# Mutating a minibinder against a Frigoribacterium pentapeptide repeat protein

The target is a pentapeptide repeat-containing protein from an unclassified Frigoribacterium, possibly just one domain of it.

Target sequence: MRVERPRWGSAELFDAELRSVHLVGGKIDFLNLRGARLTDVVIEGCTIGELDLGGVQALRVALVDCRIGTLDVTRASLSHTDLRTSDFSRIDGFEGLRGATIDELQLATFAPTMAAHLGLVVG

Starting binder: DKDKLRVLEDAGQLAKNATLYVNLIYDKKTGKYYVEPILEQKGKGGITRQLSDPEEFDDEKSAVKYLEERYGKKKVKKLLKKALKKIEKFKKKQ

Computed backbone of the complex, before any changes:
Amino acid sequence: MRVERPRWGSAELFDAELRSVHLVGGKIDFLNLRGARLTDVVIEGCTIGELDLGGVQALRVALVDCRIGTLDVTRASLSHTDLRTSDFSRIDGFEGLRGATIDELQLATFAPTMAAHLGLVVG
Amino acid sequence: DKDKLRVLEDAGQLAKNATLYVNLIYDKKTGKYYVEPILEQKGKGGITRQLSDPEEFDDEKSAVKYLEERYGKKKVKKLLKKALKKIEKFKKKQ
Repeated sequence: MRVERPRWGSAELFDAELRSVHLVGGKIDFLNLRGARLTDVVIEGCTIGELDLGGVQALRVALVDCRIGTLDVTRASLSHTDLRTSDFSRIDGFEGLRGATIDELQLATFAPTMAAHLGLVVG
Repeated sequence: DKDKLRVLEDAGQLAKNATLYVNLIYDKKTGKYYVEPILEQKGKGGITRQLSDPEEFDDEKSAVKYLEERYGKKKVKKLLKKALKKIEKFKKKQ
């Protein structure tokens, strides 16, 4: 199922089961997927104010060329999940990104957050 | 608007309480077609619709091809059966 150029306000999809879903382009203020089960989900070229993936179970999910204000992955379970090419202003629950794929630019951008998560003190 | 026909078709459920519709729009002044996905959600406060930016097409064939690429030929054939009748009837009304 494919949705082109959404102009969504607050989309409440908590505890949903999404299978083979593709969101392309457009703008979403708040996408609430807390506790959802995601299988074969692609979000591509979207501007999203807040993406709540807290507590999700995700298999084969990609965020491609997205601009995301806040990504919440608190207690998320991610498998074969690709974040490369997307921009995130803030990530909450960083430990929930375990196993996700990131690119080299993201590695540099996430470094302070990863250091803080590990308890490193940067002077 | 008397110059535009809008046909809303059920494209399937995204989630238990969220249904995707496809709004097919025909403008008889320009002969152009538009396709707009609409997500309809049922919640505690009632029904909410999340809109999309319409995609514009110069003819029916282009709009049909676009829909088939997104939703599959079988589903589009079912959706278009009703919509084509409505559009044809609308075109004949002057």

Every structure and binding effect described here comes from computational prediction, not measurement.

## Step 1: Q to E at position 41

Binder Q41, on strand 3, hydrogen-bonds to the backbone of target E12. Glutamate here is predicted to weaken binding greatly, and no reliable complex emerges. It has glutamine's shape but cannot donate a hydrogen bond, and its charge may repel E12.

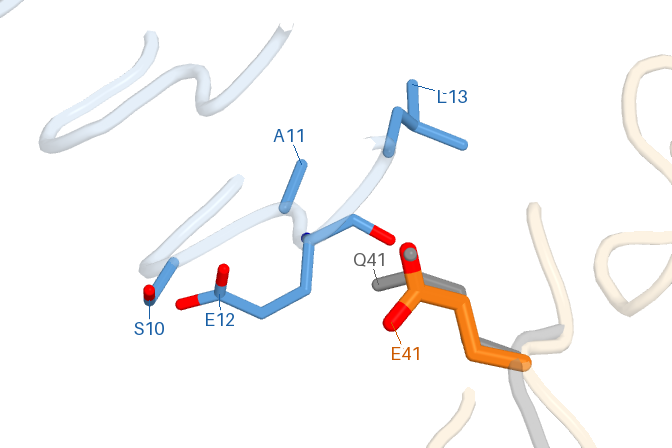
Q to E at position 41, overlaid on the earlier pose, with the old side chain gray, the new one orange and target S10 to L13 blue. Each close-up shows one of several predicted models, with close polar atoms joined by dashes; the text goes by what most predictions agree on, which may be fewer bonds.

## Step 2: L to F at position 20

On strand 2, binder L20 rests against target M1 and V3. The phenylalanine variant comes out behind in the prediction, with its placement uncertain. A rigid ring may fit this hydrophobic spot less well than an aliphatic chain.

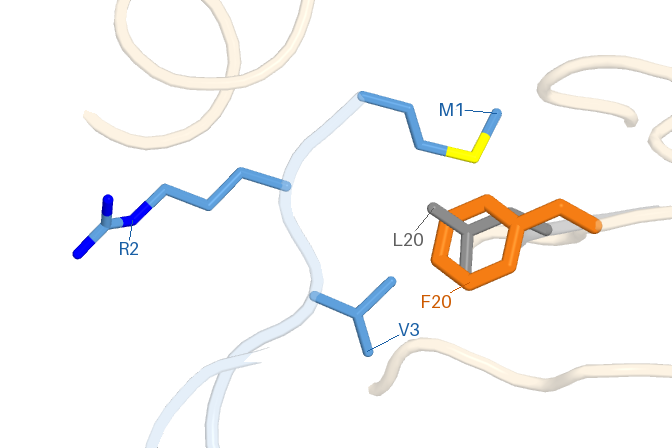
L to F at position 20, with target M1, R2 and V3.

## Step 3: Y to N at position 66

Binder Y66, in helix 1, lies against target E4. With asparagine, the design is expected to be a much weaker binder and has no dependable pose. The shorter side chain probably cannot replace the ring's packing surface.

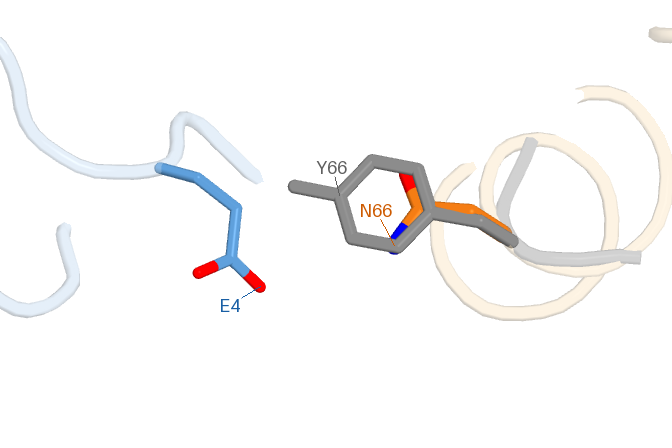
Y to N at position 66, with target E4.

## Step 4: S to P at position 52

Binder S52, on strand 4, only grazes the target from V3 to W8. Proline underperforms badly in silico, leaving the binding mode unresolved. Serine's slight contacts do not explain this, though proline may distort a backbone whose neighbours on both sides hydrogen-bond to the target.

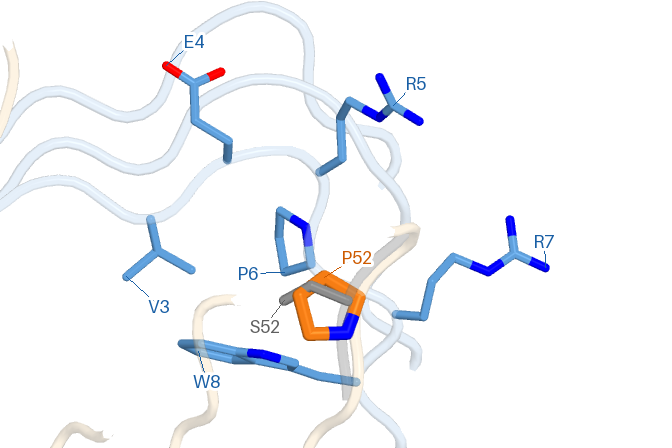
S to P at position 52, overlaid on the earlier pose, with target V3 to W8.

## Step 5: R to N at position 70

Binder R70, in helix 1, forms a salt bridge with target E4 but also presses against the like-charged R2. Asparagine is predicted to strengthen binding, and this variant becomes the current lead.

N70 still touches R2 and adds a hydrogen bond between their backbones. Binder A15 gains contact with target A16, L39 with target L13, and Q41 bonds to the target's S10 backbone, while binder L14 leaves target V21. Relief from repulsion and the added bonds plausibly outweigh the lost salt bridge.

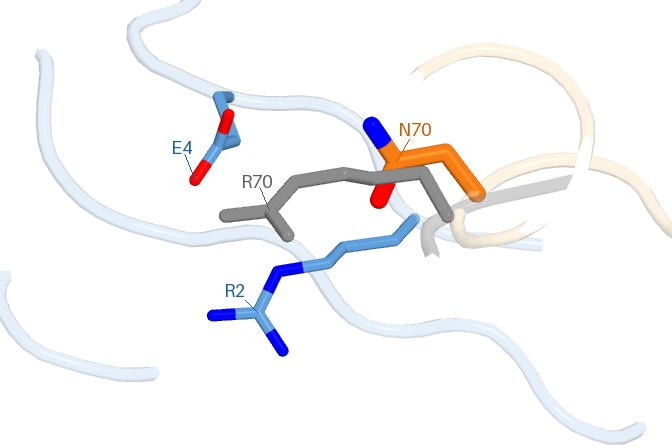
R to N at position 70, with target R2 and E4.

## Step 6: Q to W at position 50 and N to M at position 70

Binder Q50, on strand 4, lies against target W8 and hydrogen-bonds to the backbone of G9 and S10, while N70 holds target R2. The double mutant is predicted to bind far worse and cannot be placed with confidence. Both mutations trade an amide for a larger, more hydrophobic group, and their effects cannot be separated.

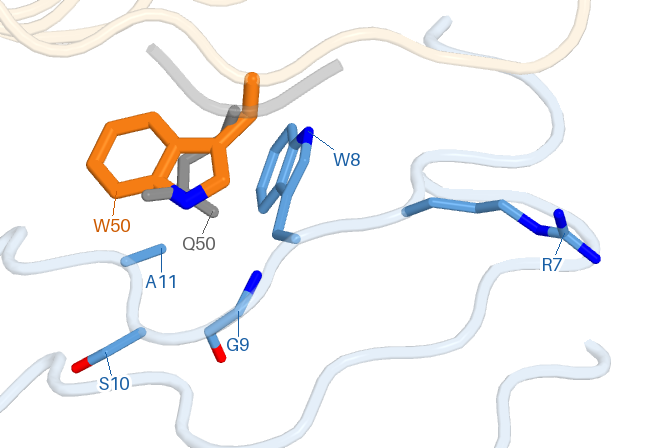
Q to W at position 50, with target R7 to A11.

## Step 7: Q to S at position 50

Here only Q50 changes, with its contacts to target W8, G9 and S10 at stake. Serine comes out far behind in the prediction. It still touches W8, but both hydrogen bonds disappear, as does binder L39's contact with target L13. Serine is polar but probably too short to reach the target backbone.

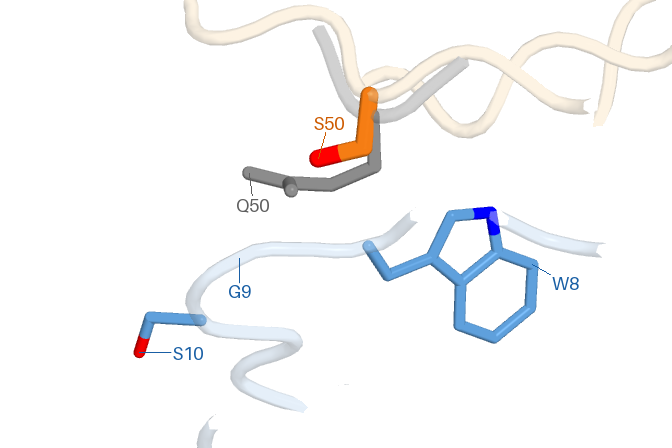
Q to S at position 50, with target W8, G9 and S10.

## Step 8: Y to Q at position 71

In the current lead, Y71 of helix 1 leans on target M1. Glutamine leaves predicted binding about the same, so tyrosine stays. Q71 keeps the M1 contact and bonds to the backbone of target R2, but binder L39 loses target L13 and Q41 loses its bond to target S10. These changes may cancel out.

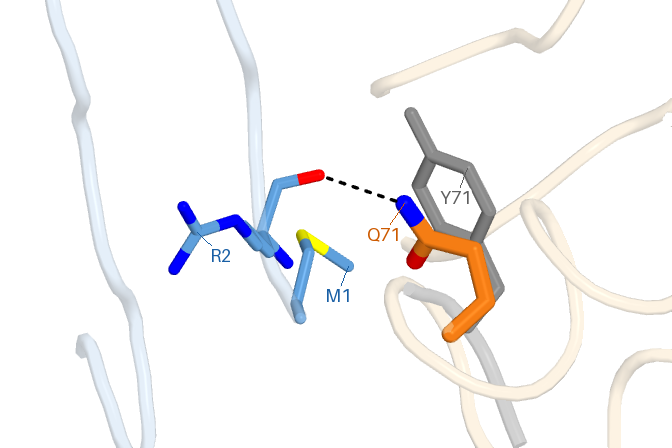
Y to Q at position 71, with target M1 and R2.

## Step 9: Q to Y at position 50

Tyrosine replaces the glutamine that touches target W8 and bonds to G9 and S10. The mutation is predicted to weaken binding sharply.

Y50 contacts W8 and A11 and bonds to the E12 backbone, but the original hydrogen bonds are gone. Binder Q41 also loses target S10 and A11, and binder A15 loses target A16. As with serine, the likely cost is the missing amide, which new contacts do not make up for.

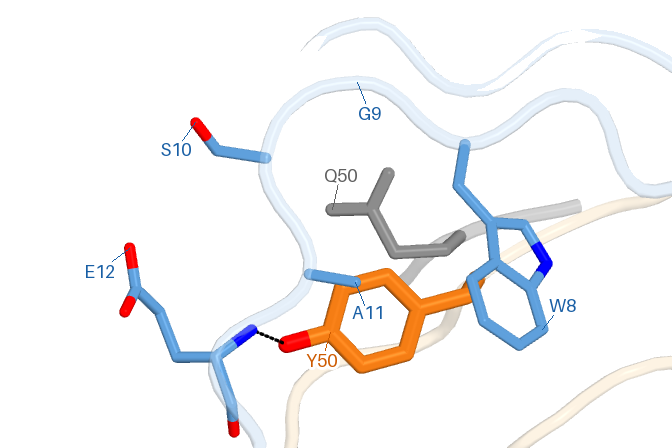
Q to Y at position 50, with target W8 to E12.

## Step 10: E to Y at position 55

Binder E55, on strand 5, forms a salt bridge with target R5 while sitting near the like-charged E4. The tyrosine variant is expected to be a weaker binder. Y55 hardly reaches R5, and binder N70 loses its backbone bond to target R2. Here the salt bridge seems worth the nearby repulsion.

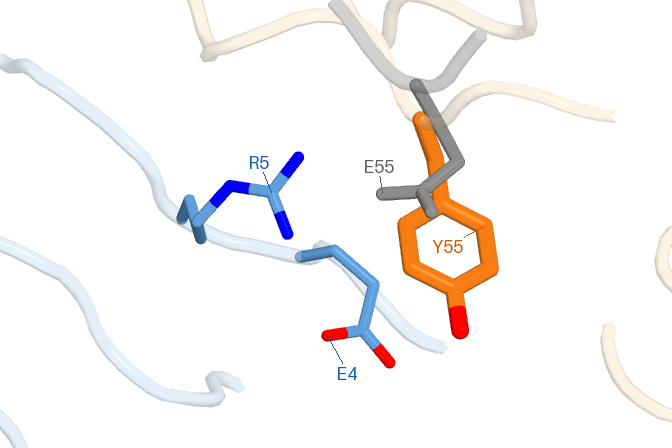
E to Y at position 55, with target E4 and R5.

## Step 11: L to M at position 20

Binder L20 is in contact with target M1 and V3. Methionine outperforms it in silico and gives the new current lead. M20 keeps M1 and exchanges V3 for W8. Its flexible, unbranched chain may settle between these hydrophobic residues in a way that phenylalanine could not.

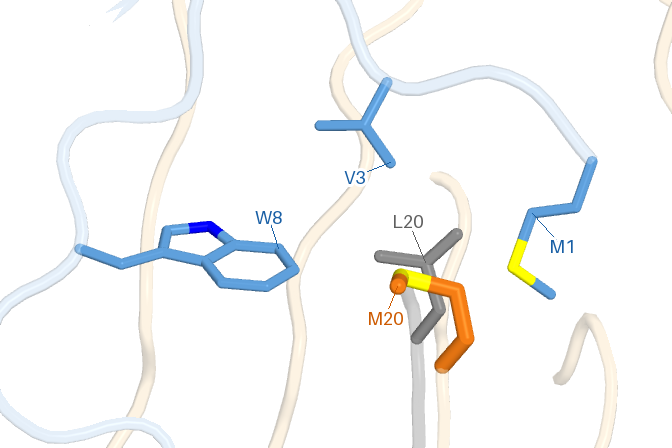
L to M at position 20, with target M1, V3 and W8.

## Step 12: Q to I at position 50 and D to L at position 53

Q50 engages target W8, G9 and S10. Binder D53, in a loop, lies against target R5, pairs with its backbone and forms salt bridges with R5 and R7. Together, the mutations are predicted to bind much worse, yielding no trustworthy pose. Neither hydrophobic side chain can supply those polar contacts, but the loss cannot be assigned to one alone.

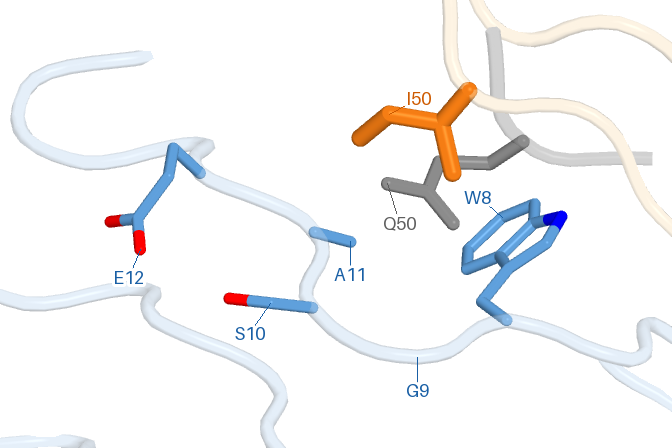
Q to I at position 50, with target W8 to E12.

## Step 13: M to L at position 20 and L to P at position 51

Binder M20 touches target M1 and W8, while L51, on strand 4, uses its backbone to hydrogen-bond with target R7 and W8. The pair comes out ahead in the prediction, and both mutations enter the current lead.

L20 now touches M1 and W8, and P51 retains both bonds. The backbones of binder D53 and P54 gain bonds to target R5, although D53 loses its salt bridge there. Binder L39 shifts from target L13 to A11, and L14 leaves target M1.

This sequence differs from the step 5 design only by P51 and has overtaken that design's successor, which points to proline as the useful change. Its ring may hold the backbone in a binding shape while leaving the carbonyl free to accept hydrogen bonds.

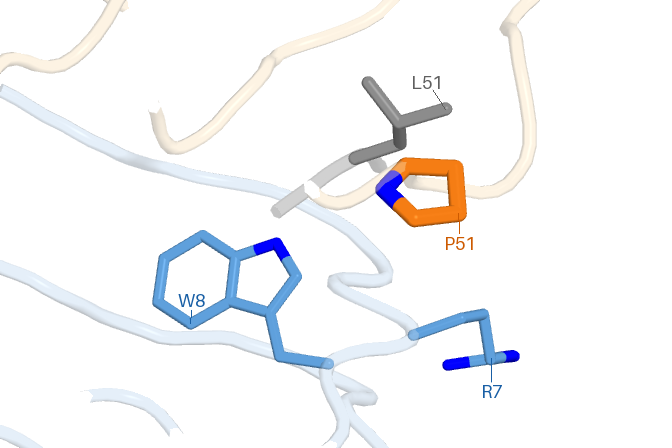
L to P at position 51, with target R7 and W8.

## Step 14: A to E at position 18 and L to I at position 20

On strand 2, binder A18 just brushes target E12 and L13, and L20 meets target M1 and W8. This variant underperforms the current lead in silico.

E18 lies against L13, and I20 touches M1 and V3 instead of W8. Binder L14 trades target L13 for V21, while A15 and L39 lose target A16 and A11, respectively. Either the added charge near E12 or isoleucine's branching could be unsettling the packing.

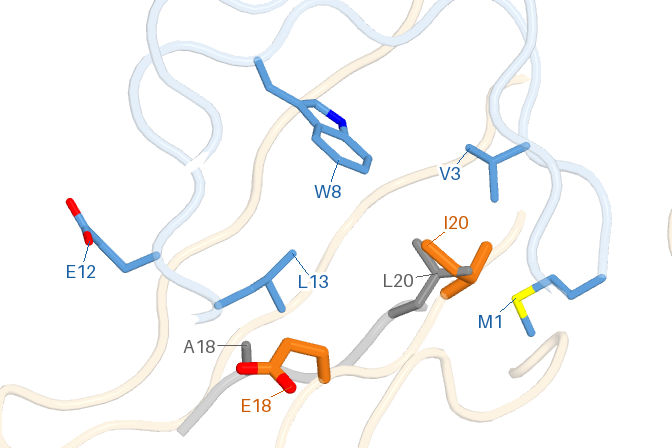
A to E at position 18 and L to I at position 20, with target M1, V3, W8, E12 and L13.

## Step 15: L to N at position 14 and Q to F at position 41

Binder L14, on strand 1, nestles against target L13 and L18. Q41 contacts target A11 and E12 and bonds to the S10 and E12 backbone. The variant is expected to be a far weaker binder, and no convincing complex is found. Asparagine is less hydrophobic and phenylalanine lacks a hydrogen-bonding side chain, so either could be responsible.

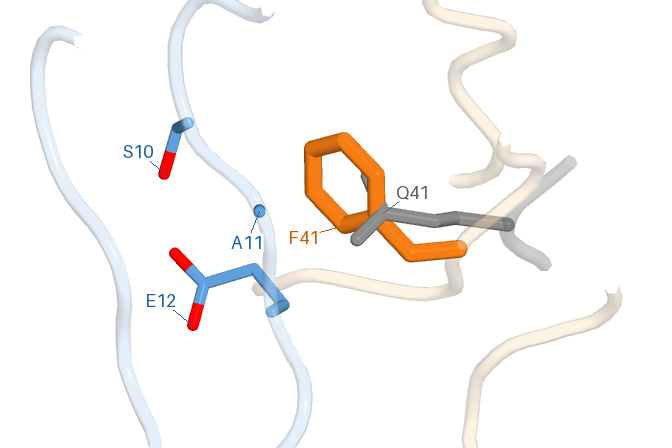
Q to F at position 41, overlaid on the earlier pose, with target S10, A11 and E12.

## Step 16: Q to R at position 50 and D to A at position 53

Q50 holds target W8, G9 and S10, while D53 contacts target R5 and R7 and forms a salt bridge with R7. These mutations are predicted to weaken binding severely, with no clear pose. Adding a positive charge and removing a negative one probably suits this arginine-rich stretch poorly, though neither is tested alone.

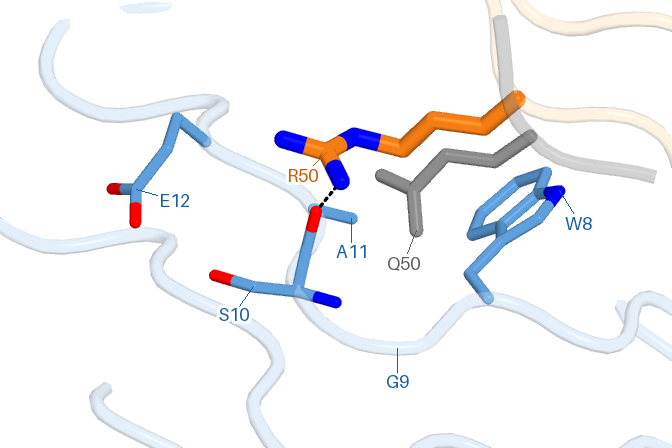
Q to R at position 50, with target W8 to E12.

## Step 17: S to D at position 52

Binder S52 skims the target from E4 to W8. Aspartate comes out far behind in the prediction, and its position on the target is uncertain. The contacts again offer little explanation. Since proline also fares poorly, the site may need a small, neutral residue with an ordinary backbone.

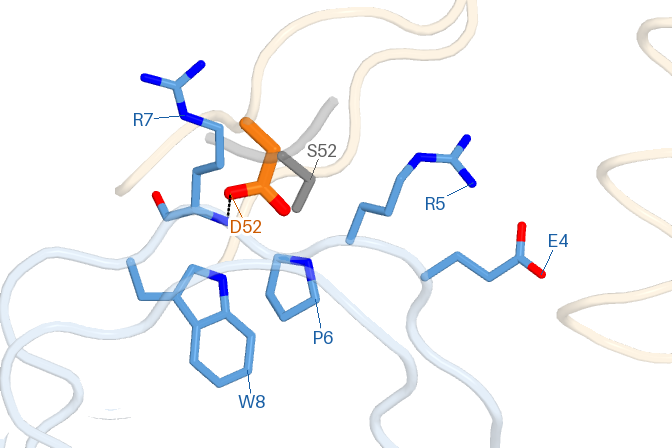
S to D at position 52, with target E4 to W8.

## What the target wants from a binder

The best design comes from step 13 and differs from the start by R to N at position 70 and L to P at position 51. It is predicted to bind far better than the starting binder, through a confidently modelled interface.

Final binder: DKDKLRVLEDAGQLAKNATLYVNLIYDKKTGKYYVEPILEQKGKGGITRQPSDPEEFDDEKSAVKYLEENYGKKKVKKLLKKALKKIEKFKKKQ

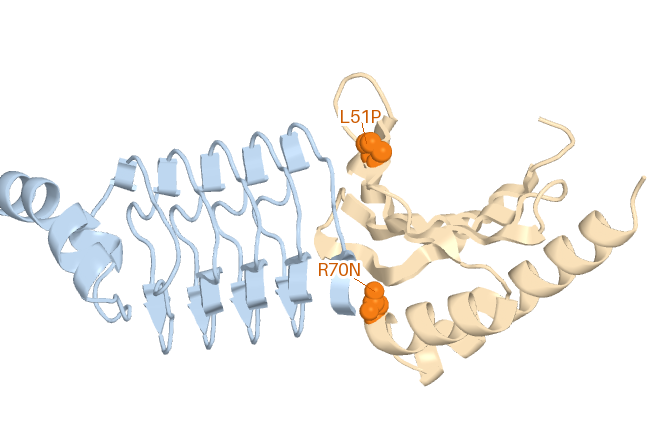
The final complex, with the target pale blue, the binder pale orange and the side chains that differ from the start as orange spheres.

The predictions favor a binder that hydrogen-bonds to the backbone of the target's N-terminal stretch. Binder Q41 and Q50 do so with their side chains between target G9 and E12, and every variant replacing either falls far behind. Binder P51, D53, P54 and N70 use their own backbones, from target R2 to W8.

The preferred charges are local: acidic binder residues at 53 and 55 facing target R7 and R5, and a neutral asparagine at 70 beside R2. The support for D53 comes only from its contacts and from double mutants.

For packing, the predictions favor leucine or methionine at binder position 20, against target M1 and W8, and tyrosine at 66, against target E4. Binder L14, A15, P37 and L39 add hydrophobic contacts, and position 71 accepts tyrosine or glutamine.

The predictions argue against losing either amide at 41 or 50, and against phenylalanine at 20, asparagine at 66, tyrosine at 55 and arginine at 70. They also disfavor proline or aspartate at 52, even though the serine there makes so little contact.